# Fitting a helical minibinder to a Streptomyces recombinase

The starting design is a 64-residue minibinder that lays two helices against its target, a recombinase family protein from Streptomyces.

Target sequence: MNRTPASIQRRRNLANAASGFPERSRVVLYAHITDTTDPALLLAELRAFAEARDWDCSEEHHYFDIGLAGSTRRERPGWFEVSRLLREGEVDGVVAPSESHIVNSPSEQGEFRAWLATIQRFTGYLHESEHEAAAPPGDAGAER

Starting binder: ETLELRLIEAEYDKTVAVFRPEFKRVKKSGSLKAELKFQKRFMVMQRAFDRLFTAAEARAAAAQ

In silico complex, binder last:
């Protein structure tokens, strides 16, 4: 297996340079919801956000957990699968309503962002701007 | 860390391991309702263990 994060990133860069080449970034949808949240409606919003950016999201690539995001993140079955998809390179990024759905403290934020940067994955947030280290290569301020 | 905390953690890990195959089956079903029901069950289990951990941590702190 010779697919690495750098190899994946290079392929995306070539597709962007080829102007509309079909190798779209792949994303997974994630939310940490309450028991009163309609997951179908929220997932539809996240999918629309991804579609507006021409990101590819397979029908099966959505996950959610119930409860507060920051208190038990590592014991969340939905996030466990999302983190596996990211780690193994099955998706290139994660789309969530905001970073608070994933992490809740400054130290957790730093660890999460460093991890994403190490494996070269991005995030997309409905309610906050994309982070520069986590933004897709063809979408972010890295263009300078 | 106390023996009590280690025993609770071991029991928690065993319980989570029982839930994992069910999560995979529920996910393959494609039913969002089934996914929501699973998540509610998992949350109830998590809260029960959170209480056990909290009590055990308080006992360990009092023993110092």
């Amino acid at each position: 297996m010779n697919r690495t994060p750098a190899s994946i990133q290079r392929r995306r860069n070539l597709a962007n340079a080829a102007s509309g080449f079909p190798e779209r970034s792949r994303v997974v949808l994630y939310a940490h919801i309450t028991d009163t949240t309609d997951p179908a409606l929220l997932l539809a919003e996240l999918r629309a956000f991804a579609e507006a950016r021409d990101w590819d999201c397979s029908e099966e690539h959505h996950y959610f957990d119930i409860g507060l995001a920051g208190s038990t993140r590592r014991e969340r079955p939905g996030w466990f699968e999302v983190s596996r998809l990211l780690r193994e390179g099955e998706v290139d990024g994660v789309v969530a309503p905001s970073e608070s759905h994933i992490v809740n403290s400054p130290s957790e934020q730093g660890e999460f962002r460093a991890w994403l940067a190490t494996i070269q994955r991005f995030t997309g947030y409905l309610h906050e701007s994309e982070h520069e280290a986590a933004a897709p290569p063809g979408d972010a301020g890295a263009e300078r | 860390e106390t023996l009590e905390l280690r025993l609770i953690e071991a029991e928690y890990d065993k319980t989570v391991a029982v839930f994992r195959p069910e999560f995979k089956r529920v996910k393959k079903s494609g039913s969002l309702k089934a996914e929501l029901k699973f998540q509610k069950r998992f949350m109830v289990m998590q809260r029960a263990f959170d209480r056990l951990f909290t009590a055990a941590e308080a006992r360990a702190a009092a023993a110092q």

The helices face a target strand, His62 to Ile66, and a nearby, largely helical patch around target Pro77. Binder Lys27, Glu35 and Gln39 hydrogen-bond to the strand, while binder Phe23, Phe38 and Phe42 gather around the proline.

Every structure and binding effect described here is predicted by computation, not measured. All changes are in the binder, and each mutant is made from and compared with the running best, initially the starting design.

## The strand and the proline patch

What does p.Tyr12Arg + p.Phe23Ile do? The predicted effect is strongly negative, and the mutant has no reliable placement on the target. In the starting binder, Tyr12 rests on target Glu75, and Phe23 covers target Tyr63, Pro77, Gly78 and Glu81. Isoleucine may be a poor substitute for that broad ring, though either change could be responsible.

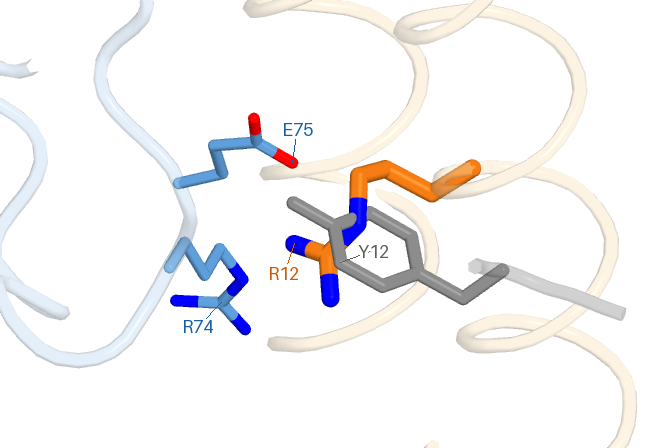
The p.Tyr12Arg change, with the old side chain gray, the new one orange, and target Arg74 and Glu75 blue. Each close-up shows one of several predicted models, with close polar atoms joined by dashes; the description keeps to bonds found in a majority of the models.

How does p.Tyr12Trp + p.Glu35Val + p.Gln39Met fare? It ranks far worse, with no dependable bound structure. Binder Glu35 originally hydrogen-bonds to target His62, and binder Gln39 to target Asp65 and the Phe64 backbone. Valine and methionine cannot reproduce those bonds, which plausibly matters against a polar strand.

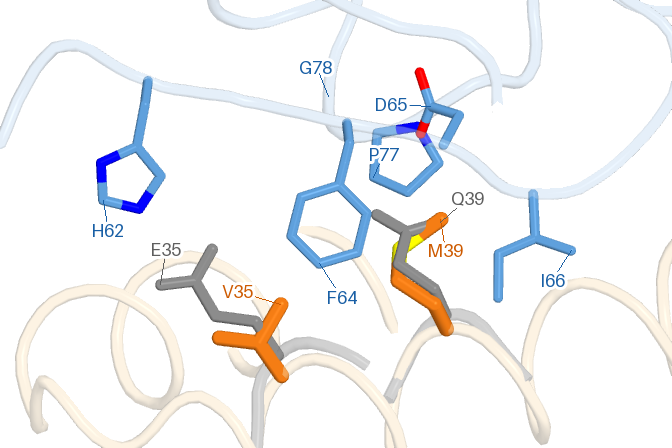
The p.Gln39Met + p.Glu35Val changes, overlaid on the earlier pose, near target His62, Phe64 and Asp65.

What about p.Glu35Met + p.Gln39Val + p.Phe42Tyr? This mutant is computed to be highly unfavorable, and its position is uncertain. The same two polar side chains become hydrophobic, while the binder ring lying on target Glu75 and Pro77 gains a hydroxyl. Lost hydrogen bonding is again a reasonable suspect.

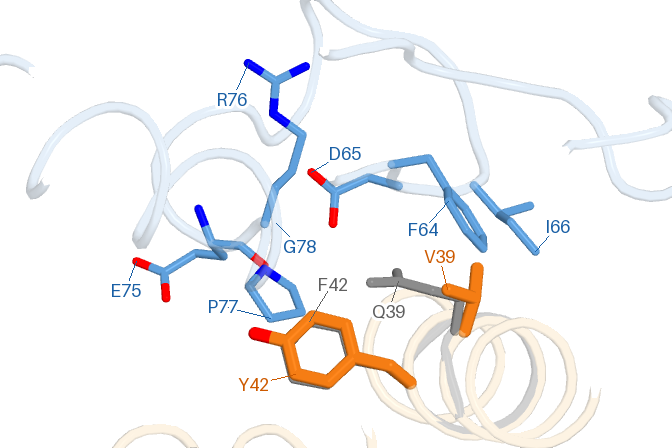
The p.Gln39Val + p.Phe42Tyr changes, overlaid on the earlier pose, near target Asp65, Glu75 and Pro77.

What follows from p.Lys27Arg + p.Glu35Arg + p.Gln46Arg? It underperforms badly in silico, and no convincing complex emerges. Before the changes, binder Lys27 and Glu35 both hydrogen-bond to target His62, and binder Gln46 to the target Glu75 backbone. Reversing the charge at position 35 puts two arginines near one histidine, a potentially awkward arrangement.

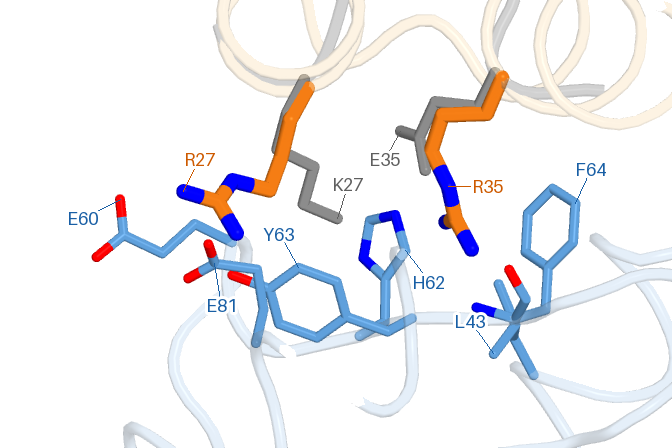
The p.Lys27Arg + p.Glu35Arg changes, overlaid on the earlier pose, near target Glu60, His62 and Phe64.

And p.Lys27Arg + p.Phe42Trp + p.Gln46Arg? It ranks better and becomes the running best. The larger ring of binder Trp42 keeps target Glu75 and Pro77 and adds Arg76 and Phe80. Binder Arg27 retains a bond to the target His62 backbone, and binder Arg46 bonds to the backbone of target Arg74.

The binder also shifts, bringing its Val16 onto target Phe80 and its Arg20 into a salt bridge with target Glu81, albeit near the target's positive Arg84. Since the previous mutant shares two of these changes, the difference lies in gaining Trp42, avoiding Arg35, or both.

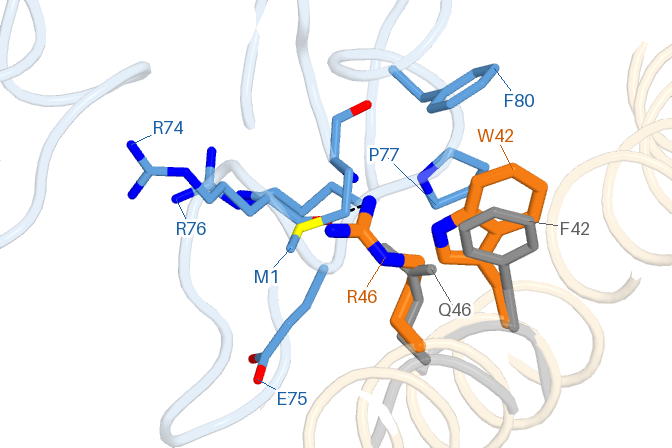
The p.Phe42Trp + p.Gln46Arg changes, with the old binder overlaid on the new pose, near target Arg74, Pro77 and Phe80.

## The face of the second helix and its neighbors

How does p.Leu32Tyr + p.Trp42Lys compare? It is predicted to be severely damaging, leaving the binding mode unresolved. A flexible, charged lysine probably cannot replace the flat indole spread over target Glu75, Arg76, Pro77 and Phe80. Tyrosine also adds bulk where binder Leu32 meets target Phe64 and Ile66.

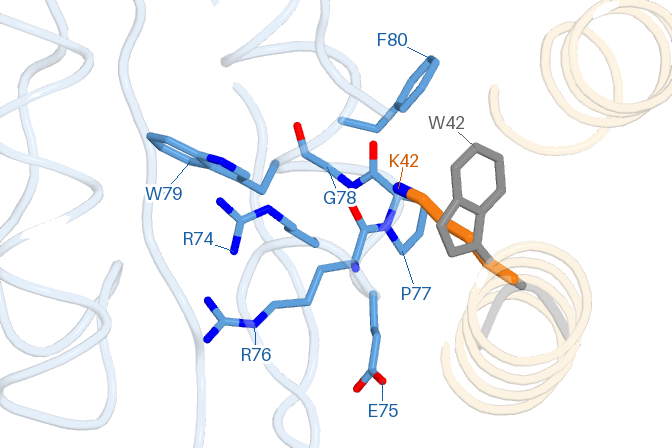
The p.Trp42Lys change, overlaid on the earlier pose, near target Arg76, Pro77 and Phe80.

What happens with p.Leu36Val + p.Gln39Ile + p.Trp42Val? The mutant ranks far worse and cannot be placed with confidence. It shortens the binder side chain resting on target Ile66, removes the amide bonded to that residue's backbone, and discards the indole. All three replacements are beta-branched, which may also weaken the helix.

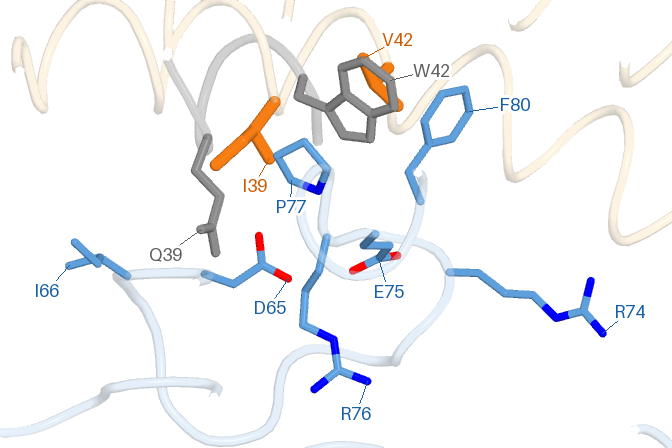
The p.Gln39Ile + p.Trp42Val changes beside target Ile66, Pro77 and Phe80.

Where does p.Phe23Leu + p.Arg46Ala + p.Arg47Lys land? It is computed to be unfavorable. Binder Leu23 holds target Pro77 and Glu81 but misses Tyr63 and Gly78, and binder Ala46 loses the bond to the target Arg74 backbone. Binder Lys47 preserves the salt bridge with target Glu75, so the other two changes seem likelier causes.

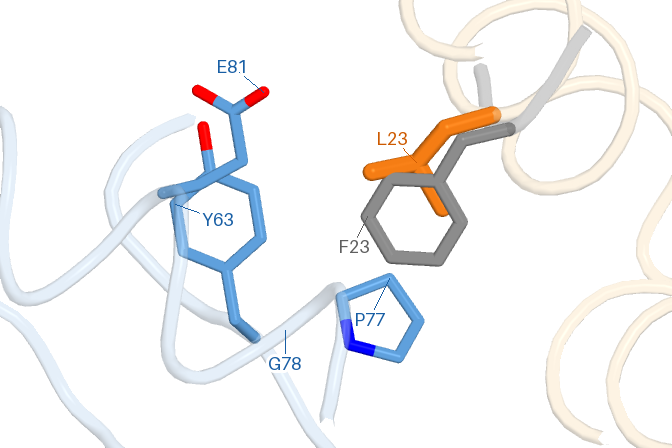
The p.Phe23Leu change among target Tyr63, Pro77, Gly78 and Glu81.

What is the effect of p.Tyr12Trp + p.Arg47Met + p.Phe53Tyr? The predicted effect is sharply negative. Binder Met47 only grazes target Glu75, where arginine supplies packing and a salt bridge. Binder positions 12 and 53 have little or no contact before or after, which points tentatively to the lost charge pair. Binder Gln39 also leaves target Leu68.

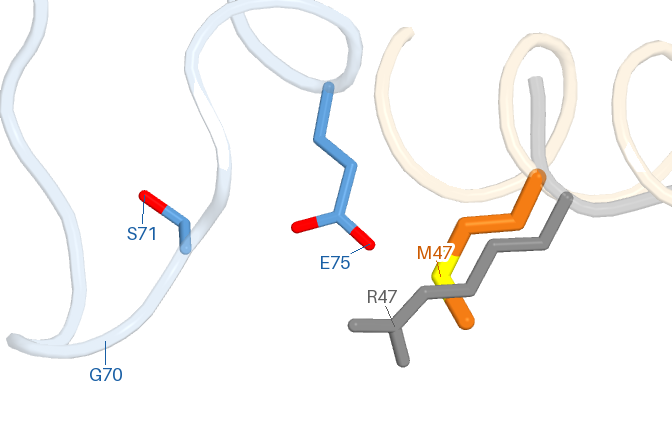
The p.Arg47Met change beside target Gly70, Ser71 and Glu75.

What comes of p.Glu35Gln + p.Met43Ala? It is predicted to be highly advantageous and becomes the running best. Binder Gln35 still lies against target Phe64 and now hydrogen-bonds to its backbone; unlike a carboxylate, an amide can donate a hydrogen bond. Binder Ala43 gives up methionine's packing against target Leu68 and Glu75, while binder Trp42 gains a bond to the target Arg74 backbone. The smaller neighbor may let the indole settle, but neither change is tested alone.

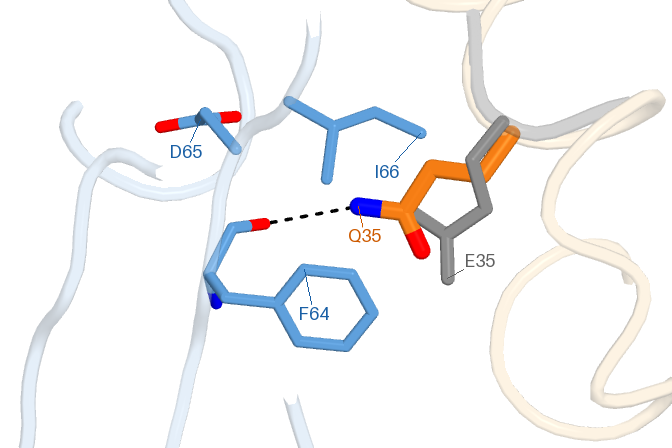
The p.Glu35Gln change beside target Phe64, Asp65 and Ile66.

## The aromatic center and the rim

How does p.Phe23Leu + p.Phe38Leu perform? It underperforms by a wide margin in silico. Both binder rings touch target Pro77 in the running best. Without them the binder adopts a different pose, with its Leu23 on target Phe21 and Pro22 and its Leu38 lacking a consistent partner. The rings together appear to help locate the binder.

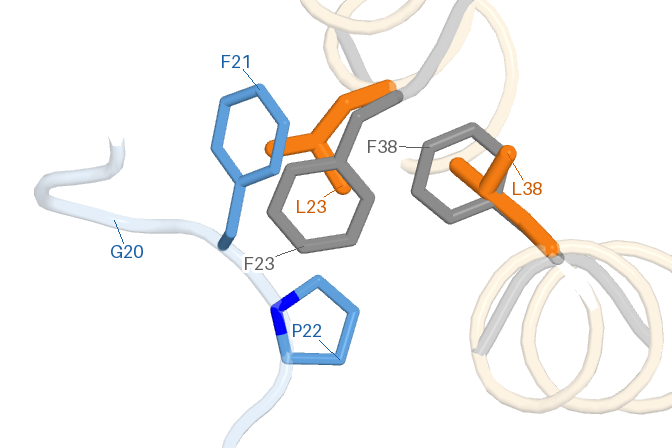
The p.Phe23Leu + p.Phe38Leu changes, with the old binder overlaid on the new pose, and target Gly20, Phe21 and Pro22.

What does p.Lys37Glu + p.Arg46Gln bring? It is predicted to be tolerated, ranking about level, and is not carried forward. Binder position 37 has no lasting contact either way. Binder Gln46 loses the backbone bond to target Arg74 but also removes a positive charge beside it, and binder Asp50 forms a salt bridge with that arginine. These effects may cancel.

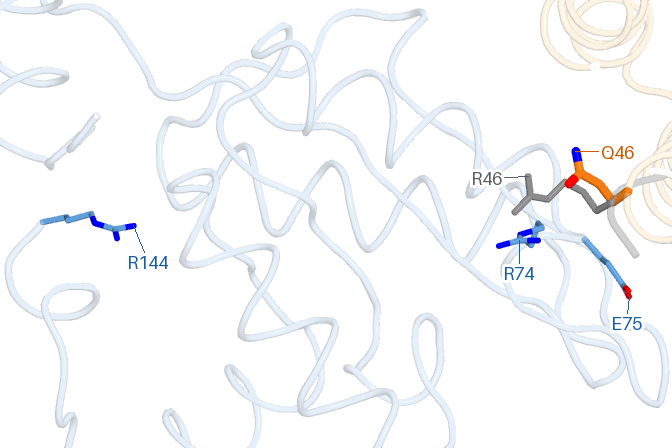
The p.Arg46Gln change near target Arg74, Glu75 and Arg144.

How about p.Phe23Trp + p.Leu32Met + p.Leu36Lys? This mutant ranks far worse. Despite its size, binder Trp23 keeps target Pro77 but loses Gly78 and Glu81. Binder Met32 trades target Pro39 and Phe64 for Ile66, and binder Lys36 gives up leucine's packing against target Ile66 and Leu68. Poorer shape matching and a charge on a nonpolar patch could both contribute.

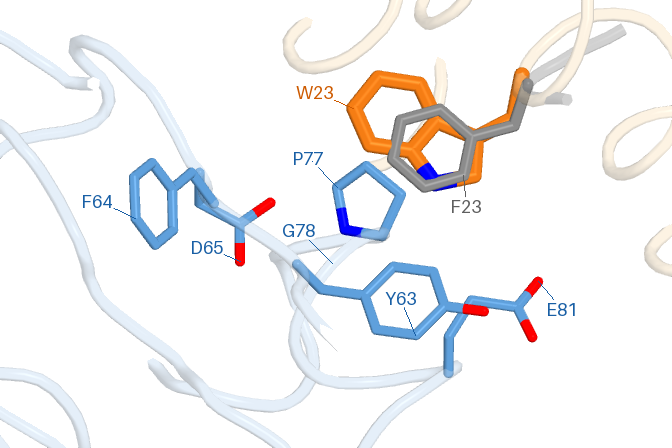
The p.Phe23Trp change near target Tyr63, Pro77, Gly78 and Glu81.

What results from p.Arg20Thr + p.Gln39Met? It is computed to be very unfavorable, with no trustworthy docked arrangement. Threonine cannot replace the salt bridge from binder Arg20 to target Glu81, and methionine lacks the amide that bonds to the target Ile66 backbone. The binder presumably loses a polar anchor on each helix.

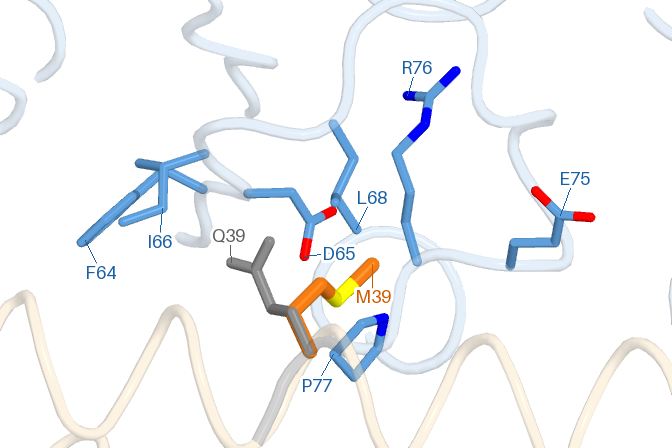
The p.Gln39Met change, overlaid on the earlier pose, near target Asp65, Ile66 and Pro77.

And the pairing p.Leu32Lys + p.Gln39Met? Its predicted effect is also strongly negative. Binder Met39 reaches target Gly67, Leu68 and Arg76 but forfeits the bond to Ile66. Binder Lys32 merely brushes the target, binder Gln35 leaves target Phe64, and binder Leu36 leaves target Ile66. Extra packing seems not to compensate for letting go of the strand.

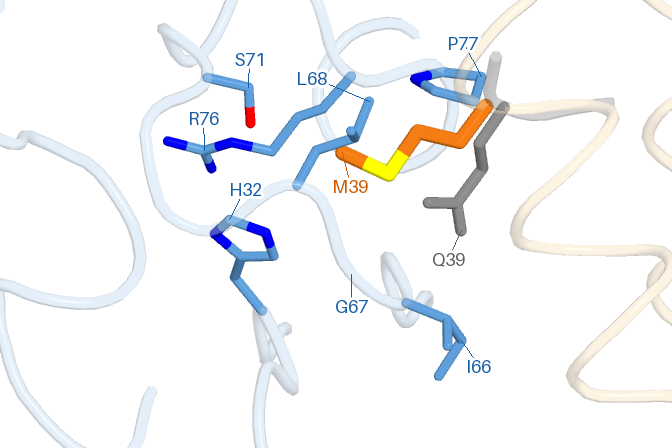
The p.Gln39Met change among target Ile66, Gly67, Leu68, Arg76 and Pro77.

Where does p.Phe23Leu + p.Arg27Tyr + p.Trp42Phe rank? It ranks worse. Binder Tyr27 makes new hydrogen bonds to target Asp65 and the backbones of Phe64 and Gly78, replacing the one to His62. However, binder Leu23 loses target Gly78, and binder Phe42, lacking the indole NH, keeps its packing partners but drops the bond to target Arg74. The losses may outweigh the gains.

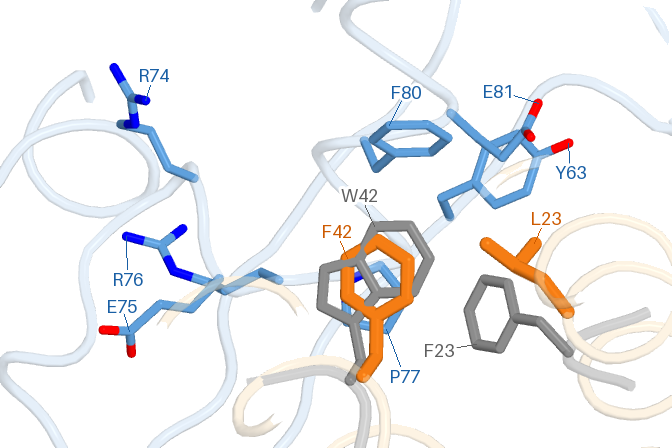
The p.Trp42Phe + p.Phe23Leu changes near target Arg74, Pro77, Phe80 and Glu81.

## The flanks near target Arg74 and Glu81

What does p.Arg46Ser + p.Phe53Val do? It is computed to be roughly neutral, and the running best stays. Binder Ser46 still bonds to the target Arg74 backbone, and binder Asp50 again pairs with that arginine. Binder Val53 loses the ring's contact with target Arg144, suggesting that this contact is dispensable here.

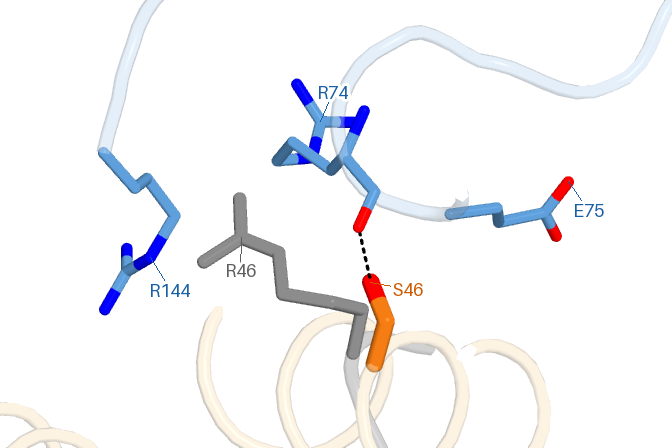
The p.Arg46Ser change near target Arg74, Glu75 and Arg144.

How does p.Val16Ile + p.Arg20Trp + p.Gln35Tyr turn out? It is predicted to be heavily damaging. Binder Ile16 stays on target Phe80, and binder Trp20 touches target Glu81 but cannot form a salt bridge. Binder Tyr35 keeps the backbone bond to target Phe64 and adds a bond to Asp65, yet binder Leu32 leaves target Pro39 and Phe64. Lost charge pairing and crowding at the strand are both plausible causes.

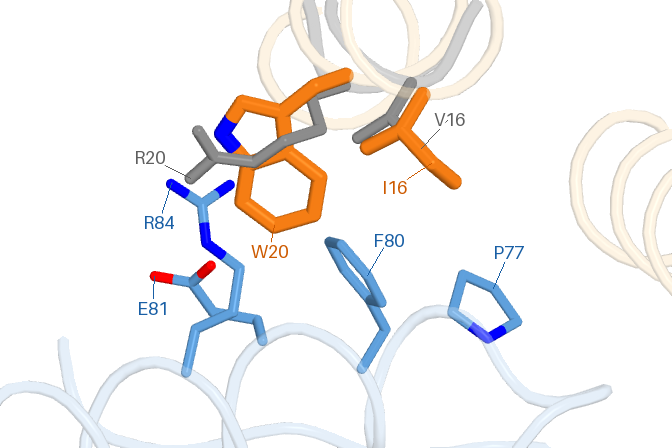
The p.Arg20Trp + p.Val16Ile changes beside target Phe80, Glu81 and Arg84.

What about p.Val16Trp + p.Arg20His + p.Phe53Glu? The mutant greatly underperforms in silico. Binder Trp16 remains on target Phe80, while binder His20 offers target Glu81 a hydrogen bond in place of the salt bridge. Binder Glu53 finds no regular partner, and binder Arg46 loses its bond to target Arg74. A shorter, mostly neutral histidine may serve poorly, though the bulky tryptophan could also disturb the fit.

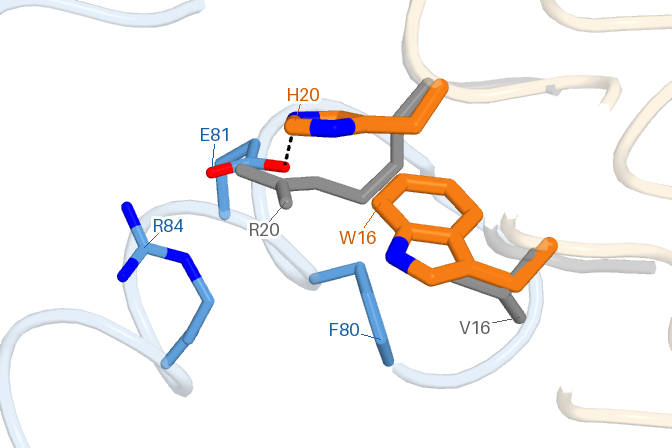
The p.Arg20His + p.Val16Trp changes beside target Phe80, Glu81 and Arg84.

## The whole interface

The overall best design carries p.Lys27Arg + p.Glu35Gln + p.Phe42Trp + p.Met43Ala + p.Gln46Arg. It ranks far better than the start, and its interface is predicted with confidence.

Final binder: ETLELRLIEAEYDKTVAVFRPEFKRVRKSGSLKAQLKFQKRWAVMRRAFDRLFTAAEARAAAAQ

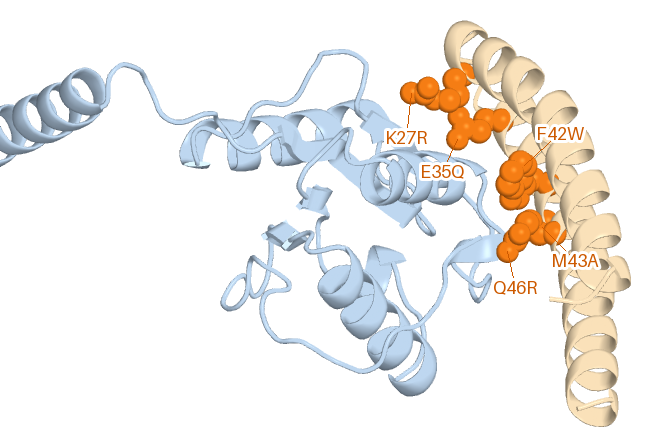
The final complex, with the target pale blue, the binder pale orange, and side chains that differ from the start as orange spheres.

Because the changes always come in groups, the preferences at single positions are inferences. Around target Pro77, the predictions favor an aromatic cluster of binder Phe23, Phe38 and Trp42, with the indole supplying both a broad surface and a hydrogen bond to the target backbone. A small alanine suits neighboring position 43.

Along the target strand, they favor amides at binder positions 35 and 39 that bond to the backbone, supported by binder Arg27 and the nonpolar Leu32 and Leu36. On the flanks, they favor long, positive side chains at binder positions 20 and 47, paired with target Glu81 and Glu75 respectively. Binder positions 46 and 53 allow some latitude, with glutamine or serine tolerated at the first and valine at the second.

The predictions disfavor hydrophobic replacements for the strand-facing amides, lysine in place of the two leucines, resizing the ring at position 23, shrinking the one at 42, and giving up the salt bridge to either target glutamate.